# Designing a nanobody against Endonuclease V

This site on Endonuclease V poses a mixed chemical problem: its helices display hydrophobic side chains next to acidic and basic ones, so a binder must cover nonpolar surface while accommodating charges of both signs. Our binder is a nanobody, with three variable loops (CDR1 to CDR3) on a supporting framework. All structures and binding effects here are computed, not measured.

Target sequence: EASQMSASPSEELLKQWESEQDRLRQRLLEEDTEAWQRDRNFSGLERVAGVDLSYIKGDHVNACAQLVVLSYPQLEVVYEDSQMVALTAPYLAGFLAFRESSALLERLQRLEHNQPHLLPQVVFVDGNGLLHHREFGLACHLGVLSGLPCVGVAKNLLQVQGVHKGEEHRAQVAALKKAGDSFPLTAASGRVLGKALRSSDNSSKPVYVSVGHKISVDTAVRLTHSCCRYRVPEPIRQ

Starting nanobody: QVQLVESGGGLVQPGRSLRLSCAASGYTYSFGFQAWYRQAPGKQRELVASINLRDEKDYADSVKGRFTISRDNGKNTVYLQMNSLKPEDTAVYYCNVNFGGYWGQGTQVTVSS

In silico complex, binder last:
Amino acid sequence: EASQMSASPSEELLKQWESEQDRLRQRLLEEDTEAWQRDRNFSGLERVAGVDLSYIKGDHVNACAQLVVLSYPQLEVVYEDSQMVALTAPYLAGFLAFRESSALLERLQRLEHNQPHLLPQVVFVDGNGLLHHREFGLACHLGVLSGLPCVGVAKNLLQVQGVHKGEEHRAQVAALKKAGDSFPLTAASGRVLGKALRSSDNSSKPVYVSVGHKISVDTAVRLTHSCCRYRVPEPIRQ
Amino acid sequence: QVQLVESGGGLVQPGRSLRLSCAASGYTYSFGFQAWYRQAPGKQRELVASINLRDEKDYADSVKGRFTISRDNGKNTVYLQMNSLKPEDTAVYYCNVNFGGYWGQGTQVTVSS
């Protein structure tokens, strides 16, 4: 059916968010930009952070936005900030970061204002970076908006074009023998969106690591592994 | 609540300069992502300039070399210095803080002879 009325509010918002996401993508860096990233032992890295946004069960508006900063390599908590926030932007599939980025960025902003010496040198985001339907997930948003290196770490595989939970995926997971082993998650286009990482000898279920910003996928995987005492990296485990 | 008030717009001739200001009130944190967007009639709102938490500045290709974003932490104010203005720069200019979290009402810039 064709109406002569203008596009619905959701359709107009989708077009605007597509345009904005495309502009943010132009600023994304999928490469190592920091000296510590190139060192075999990450010499120079002293602070890593994790961020998470957790909705109250059955509540589509209220969530807890959380930031923790850990010392590196000790992985001891040096800063915490959590706040209940109200998320008012509409939900549109593929654009969840437009709802969630503001709250997480605000946590980093508060840290920089109150204790700037604790600003992290890299942020782990509970969620995806490039492993995303539009190849620009929450970790990518937060990275570009903050200017900080960001890594997406997801506990479950987000299925996108060419990356599916099937026999081949299960076989690749089964082939991961020891902590540190990984395999690439390749889109139908041939682009590597992230890697599945066996992060612990005590768990056969991998975590799914993807680039957010200012880090290569291989460095992101090495770093994520170095931050794991258990399956989930410590900045995310909280 | 956080309120953003833009000022400094107006009617100017091509080649001239304007300086926009966006003053924030009720905003308790020094900085995060701050941006200027613009929207001409019949067009989508577009990013003009931004400054992120790490003080990295970014500009639309159409304004590079002519516009400069800056901020004053002590005044909770972000600025857009617009030099060598062209008729194509005519638009309502909007201040945005915290990536869509807070928007001003806009200030009109008209570049015409």
């Amino acid at each position: 059916e064709a109406s002569q009325m203008s596009a619905s509010p959701s359709e107009e918002l989708l077009k605007q968010w597509e345009s904005e996401q495309d502009r943010l993508r132009q600023r994304l860096l999928e490469e190592d930009t920091e000296a510590w990233q190139r060192d075999r032992n990450f010499s120079g890295l002293e602070r890593v952070a994790g961020v998470d946004l957790s909705y109250i069960k059955g509540d589509h508006v209220n969530a807890c936005a959380q930031l923790v900063v850990l010392s590196y390599p000790q992985l001891e908590v040096v800063y915490e900030d959590s706040q209940m926030v109200a998320l008012t932007a509409p939900y549109l599939a593929g654009f969840l970061a437009f709802r969630e980025s503001s709250a997480l960025l605000e946590r980093l902003q508060r840290l920089e204002h109150n204790q700037p010496h604790l600003l992290p040198q890299v942020v782990f985001v509970d969620g995806n970076g490039l492993l995303h339907h539009r190849e620009f997930g929450l970790a990518c948003h937060l990275g570009v908006l903050s200017g900080l290196p960001c890594v997406g770490v997801a506990k479950n595989l987000l299925q996108v074009q060419g990356v599916h939970k099937g026999e081949e995926h299960r076989a690749q997971v089964a082939a991961l023998k020891k902590a540190g082993d990984s395999f690439p998650l390749t889109a139908a286009s041939g682009r590597v969106l992230g890697k599945a990482l066996r992060s612990s000898d005590n768990s056969s279920k991998p975590v799914y690591v993807s680039v957010g910003h200012k880090i290569s996928v291989d460095t992101a995987v090495r770093l994520t592994h170095s931050c794991c005492r258990y399956r989930v990296p410590e900045p995310i485990r909280q | 609540q956080v309120q953003l008030v833009e000022s400094g717009g107006g009617l100017v001739q091509p080649g001239r300069s304007l300086r926009l200001s966006c003053a924030a009130s009720g905003y308790t944190y020094s900085f995060g992502f701050q941006a200027w967007y613009r929207q001409a009639p019949g067009k989508q709102r577009e990013l003009v300039a931004s400054i992120n938490l790490r003080d990295e500045k970014d500009y639309a290709d159409s304004v590079k070399g002519r516009f400069t974003i800056s901020r004053d932490n002590g005044k909770n104010t972000v600025y857009l210095q617009m030099n060598s203005l062209k008729p194509e720069d005519t638009a309502v200019y909007y201040c945005n803080v915290n990536f869509g979290g807070y928007w001003g009402q806009g200030t009109q810039v008209t570049v015409s002879s």

Residues are numbered sequentially along each chain. Each trial makes one or two substitutions in the best design so far and is judged against it.

Trial 1. F33→Y alters a CDR1 ring that rests on target L145. With this substitution, the binder is predicted to bind more tightly, and Y33 is kept. Tyrosine holds on to L145 and also reaches target L105, so fuller coverage of these leucines probably explains the gain.

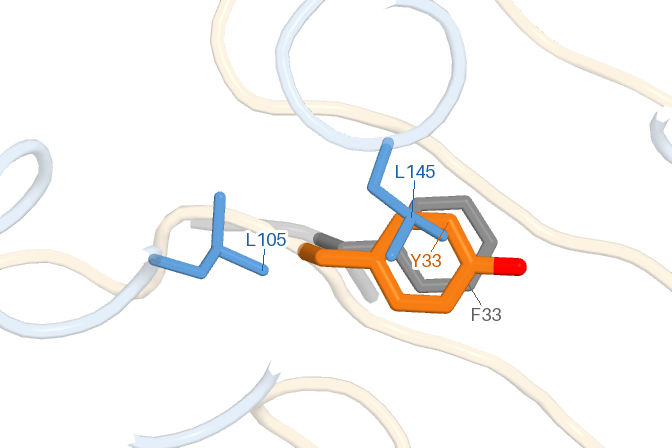
F33→Y beside target L105 and L145, with the old side chain gray, the new one orange and target residues blue. Here and below, any dashes link polar atoms that lie close in one sampled model; some don't hold up in repeat predictions, and the text doesn't count them.

Trial 2. S30→M replaces a CDR1 serine whose backbone hydrogen-bonds to target Q109. Modeling suggests that the binder roughly retains its affinity, and S30 stays. Methionine finds no lasting contact, which implies that the serine's bond contributes little in this design.

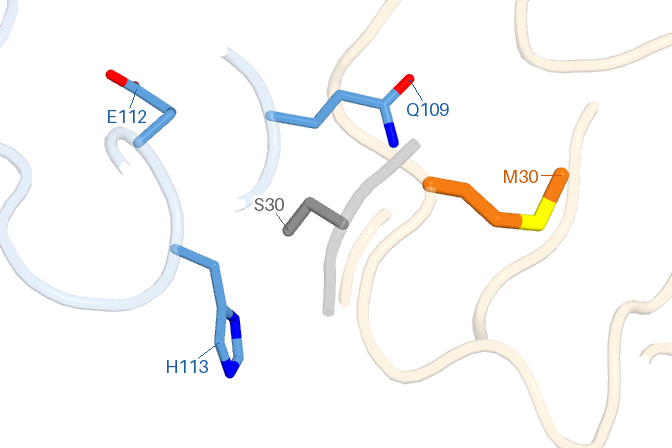
S30→M with target Q109, E112 and H113.

Trial 3. G101→Q adds a side chain where CDR3 grazes target S102. The variant is predicted to bind less strongly than the best design so far. Glutamine only brushes target S102 and E106, and these contacts do not explain the loss.

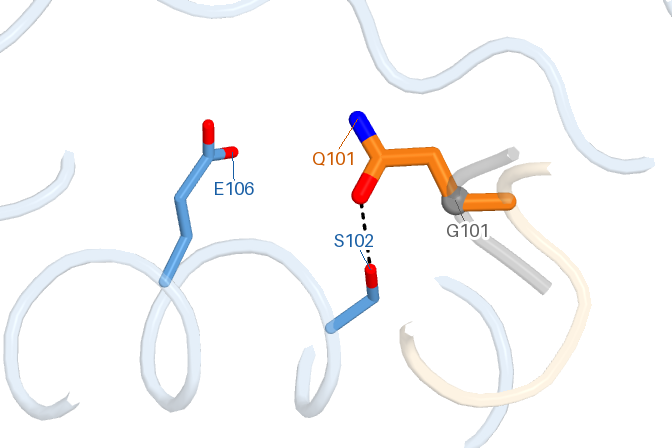
G101→Q with target S102 and E106.

Trial 4. G32→D puts an acid at a CDR1 position in faint contact with target Q109. Given this substitution, the binder is expected to bind far worse. D32 packs against Q109 and hydrogen-bonds with it, but lies close to target E112. Repulsion between the carboxylates may outweigh the new bonds, and losing glycine's flexibility could add to the cost.

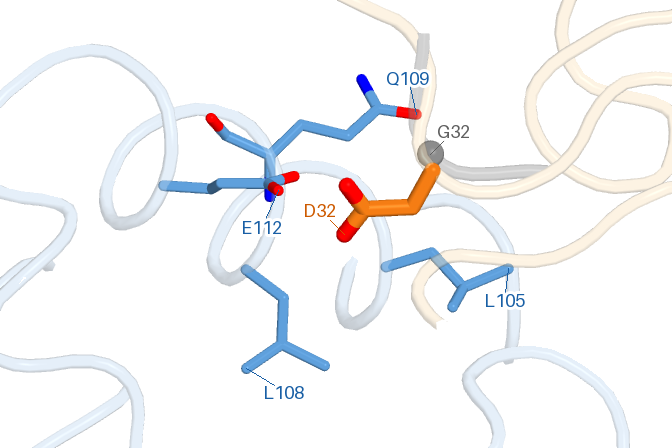
G32→D with target L105, L108, Q109 and E112.

Trial 5. Y29→F and D58→E come together. In CDR1, Y29 hydrogen-bonds to target E106 and lies against E106, Q109 and H113; in CDR2, D58 forms a salt bridge with target R23 and touches R27. The pair gives tighter predicted binding, and both are kept. F29 contacts only H113, while E58 forms salt bridges with both arginines. Binder Y37 and the backbone of binder K57 gain hydrogen bonds to R23 and R27, respectively. Glutamate's longer reach is a plausible cause, but neither substitution is tested alone.

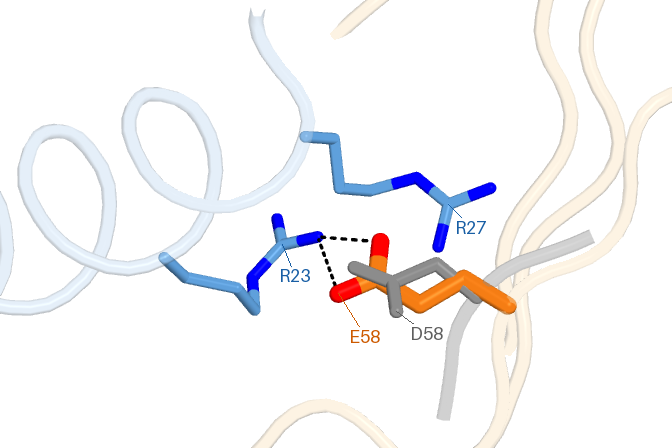
D58→E with target R23 and R27.

Trial 6. N98→L changes a CDR3 residue whose backbone hydrogen-bonds to target S102. Modeling suggests about the same affinity, so N98 stays. Leucine preserves the bond and packs against target S102, L105 and E106. Added contact evidently need not improve a design.

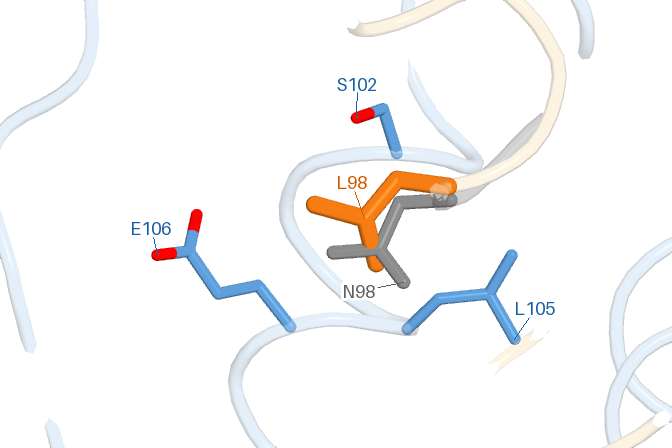
N98→L with target S102, L105 and E106.

Trial 7. Y33→N exchanges the ring on target L145 for a small amide. The variant is expected to bind less strongly. N33 hydrogen-bonds to the L145 backbone and some contacts form elsewhere, but binder N52 loses its packing on L145 and binder S30 its bond to target Q109. A polar bond seems a poor replacement for aromatic coverage here.

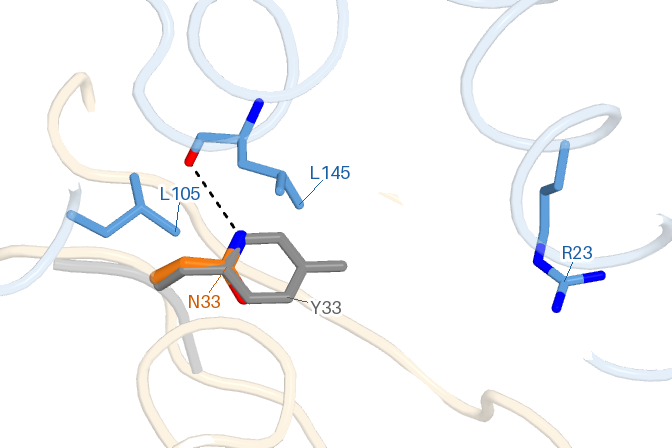
Y33→N with target R23, L105 and L145.

Trial 8. Y33→V replaces the same ring on target L145 with a short, branched hydrophobic group. The binder is predicted to bind far worse. Valine scarcely reaches L145, and binder S30, Y37 and N52 all lose hydrogen bonds to the target. The position appears to need the size and shape of a ring as well as hydrophobicity.

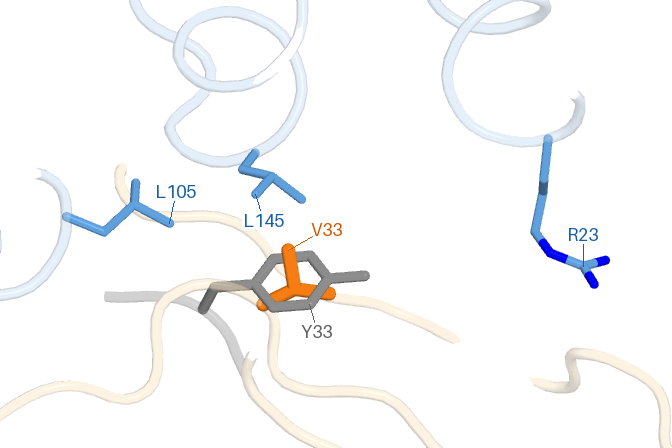
Y33→V with target R23, L105 and L145.

Trial 9. N52→D alters a CDR2 amide that hydrogen-bonds to the backbone of target V144 and sits against L145 and S146. Predicted binding is far looser. The variant cannot be placed reliably on the target, so its contacts are unknown. One possibility is that asparagine donates a hydrogen bond to a backbone carbonyl, which charged aspartate cannot do.

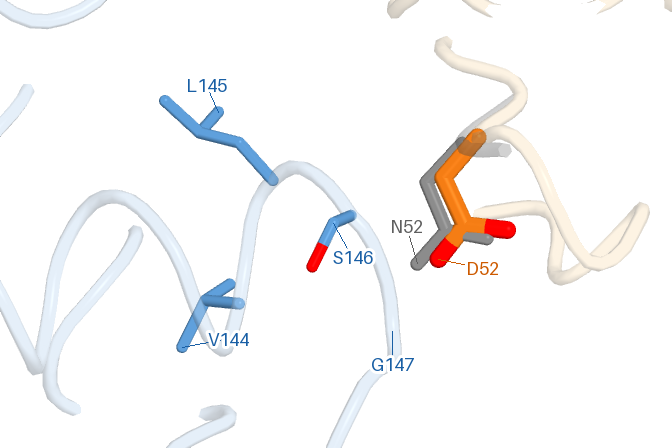
N52→D, laid onto the earlier design's pose, with target V144, L145, S146 and G147.

Trial 10. F31→L and Y33→R remove two CDR1 rings, the first skimming target Q109 and the second covering L145. Modeling suggests a large loss of affinity and yields no dependable binding geometry. Putting a charge where a ring meets leucine is a likely cause, consistent with the other losses at position 33, although L31 may contribute.

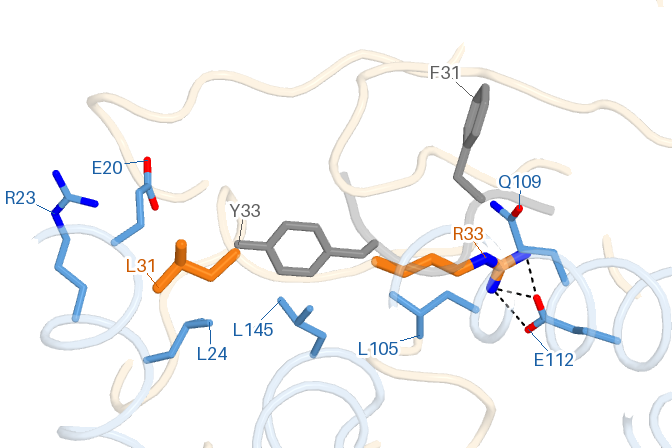
Y33→R and F31→L with target E20, R23, L24, L105, Q109, E112 and L145.

Trial 11. R54→F changes a CDR2 residue that lies along target G147 and L148 and shares a backbone-to-backbone hydrogen bond with S146. The variant is predicted to bind far less strongly. There is no trustworthy complex to inspect, but a rigid ring may fit this loop less readily than flexible arginine does.

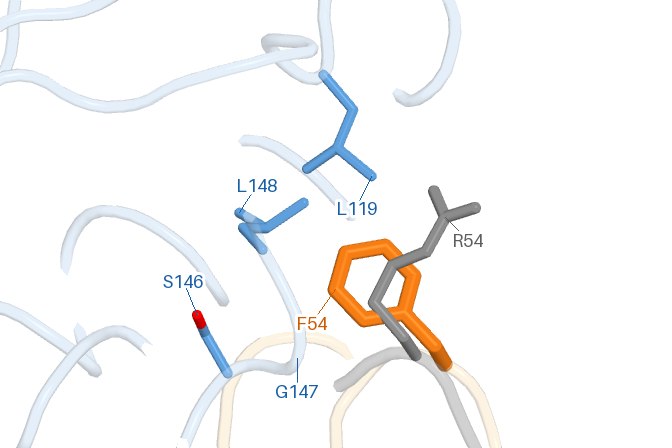
R54→F, laid onto the earlier design's pose, with target L119, S146, G147 and L148.

Trial 12. F99→P replaces a CDR3 ring nestled among target L24, F98, H141 and L145. With proline, the binder is predicted to bind worse. It shifts on the target, P99 meets target S102, L105 and E106 instead, and binder N52 loses its hold on V144 and L145. Vacating a largely hydrophobic pocket probably accounts for the loss, perhaps together with proline's constrained backbone.

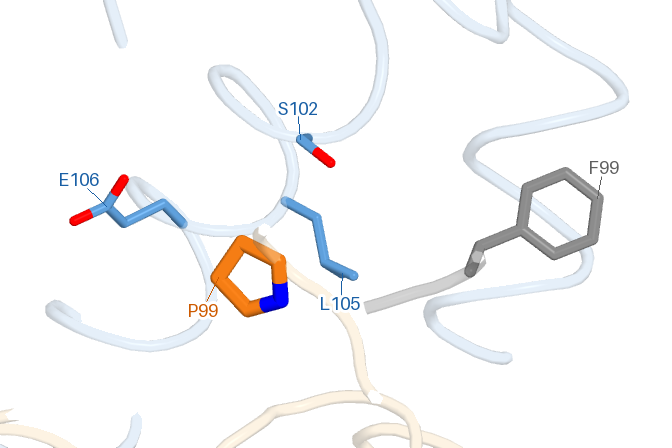
F99→P with target S102, L105 and E106, the old binder laid onto the new pose.

Trial 13. S30→T and G32→Q enlarge two CDR1 residues. The S30 backbone bonds to target Q109, while G32 lightly touches target Q109 and L145. Together, the substitutions loosen predicted binding. T30 loses the bond, and Q32 presses against target L105, L108 and Q109. Considered alongside G32→D, this suggests that glycine suits position 32, though threonine's share is unknown.

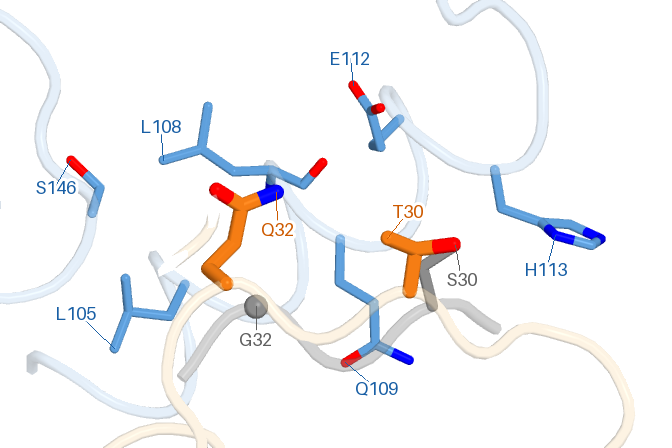
G32→Q and S30→T with target L105, L108, Q109, E112, H113 and S146.

Trial 14. Y27→E accompanies N52→M. In CDR1, Y27 rests on target E106 and hydrogen-bonds to Q109; N52 bonds to the target V144 backbone and contacts L145 and S146. Modeling suggests that the binder loses affinity. Its pose shifts, E27 has no stable partner, and M52 touches target R27, V144 and L145 without asparagine's hydrogen bond. That missing bond may matter, as proposed for N52→D, but so may the missing tyrosine.

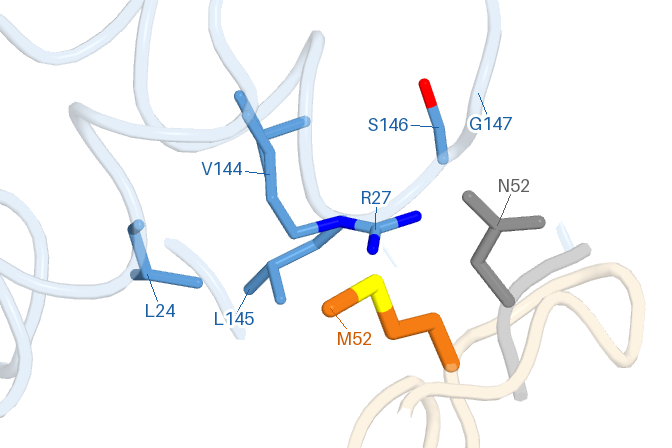
N52→M with target L24, R27, V144, L145, S146 and G147.

Trial 15. F31→N puts an amide in place of a CDR1 ring that hardly meets target Q109. The variant is predicted to bind more strongly, and N31 is kept. It packs against target E112 and hydrogen-bonds to it through its own backbone. Binder S30 rearranges its bonds to Q109 and framework Q44 reaches target Q16, although binder N98 loses its bond to S102. The smaller residue may let CDR1 settle better against the helix.

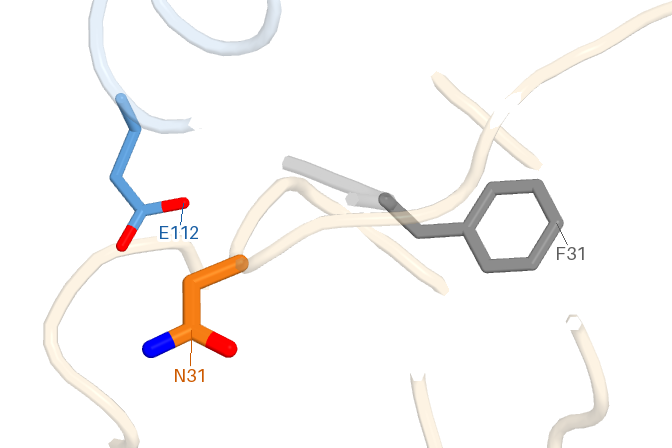
F31→N with target E112, the old binder laid onto the new pose.

The best design overall carries Y29→F, F31→N, F33→Y and D58→E. It is predicted to bind far better than the start, and its interface is modeled with confidence.

Final sequence: QVQLVESGGGLVQPGRSLRLSCAASGYTFSNGYQAWYRQAPGKQRELVASINLRDEKEYADSVKGRFTISRDNGKNTVYLQMNSLKPEDTAVYYCNVNFGGYWGQGTQVTVSS

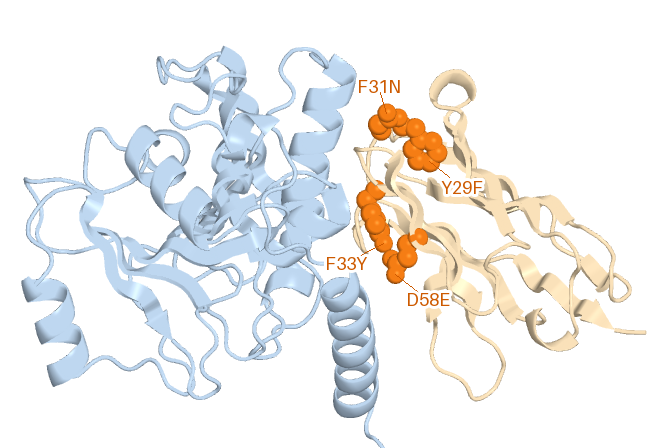
The final complex, with the target pale blue, the binder pale orange and side chains that differ from the start as orange spheres.

For this target, the predictions favor aromatic rings at binder positions 33 and 99, with tyrosine and phenylalanine both meeting target L145. Beside them, they favor N52 bonding to the target V144 backbone and R54 lying along the adjoining loop. In CDR1, asparagine suits position 31, next to target E112, and glycine appears safest at 32. E58 pairs with target R23 and R27, though its benefit is seen only together with F29. Larger hydrophobic residues at 30 or 98 bring no predicted gain. The changes to avoid are removing the ring at 33 or 99, placing an acid at 32 or 52, and introducing phenylalanine at 54 or glutamine at 101.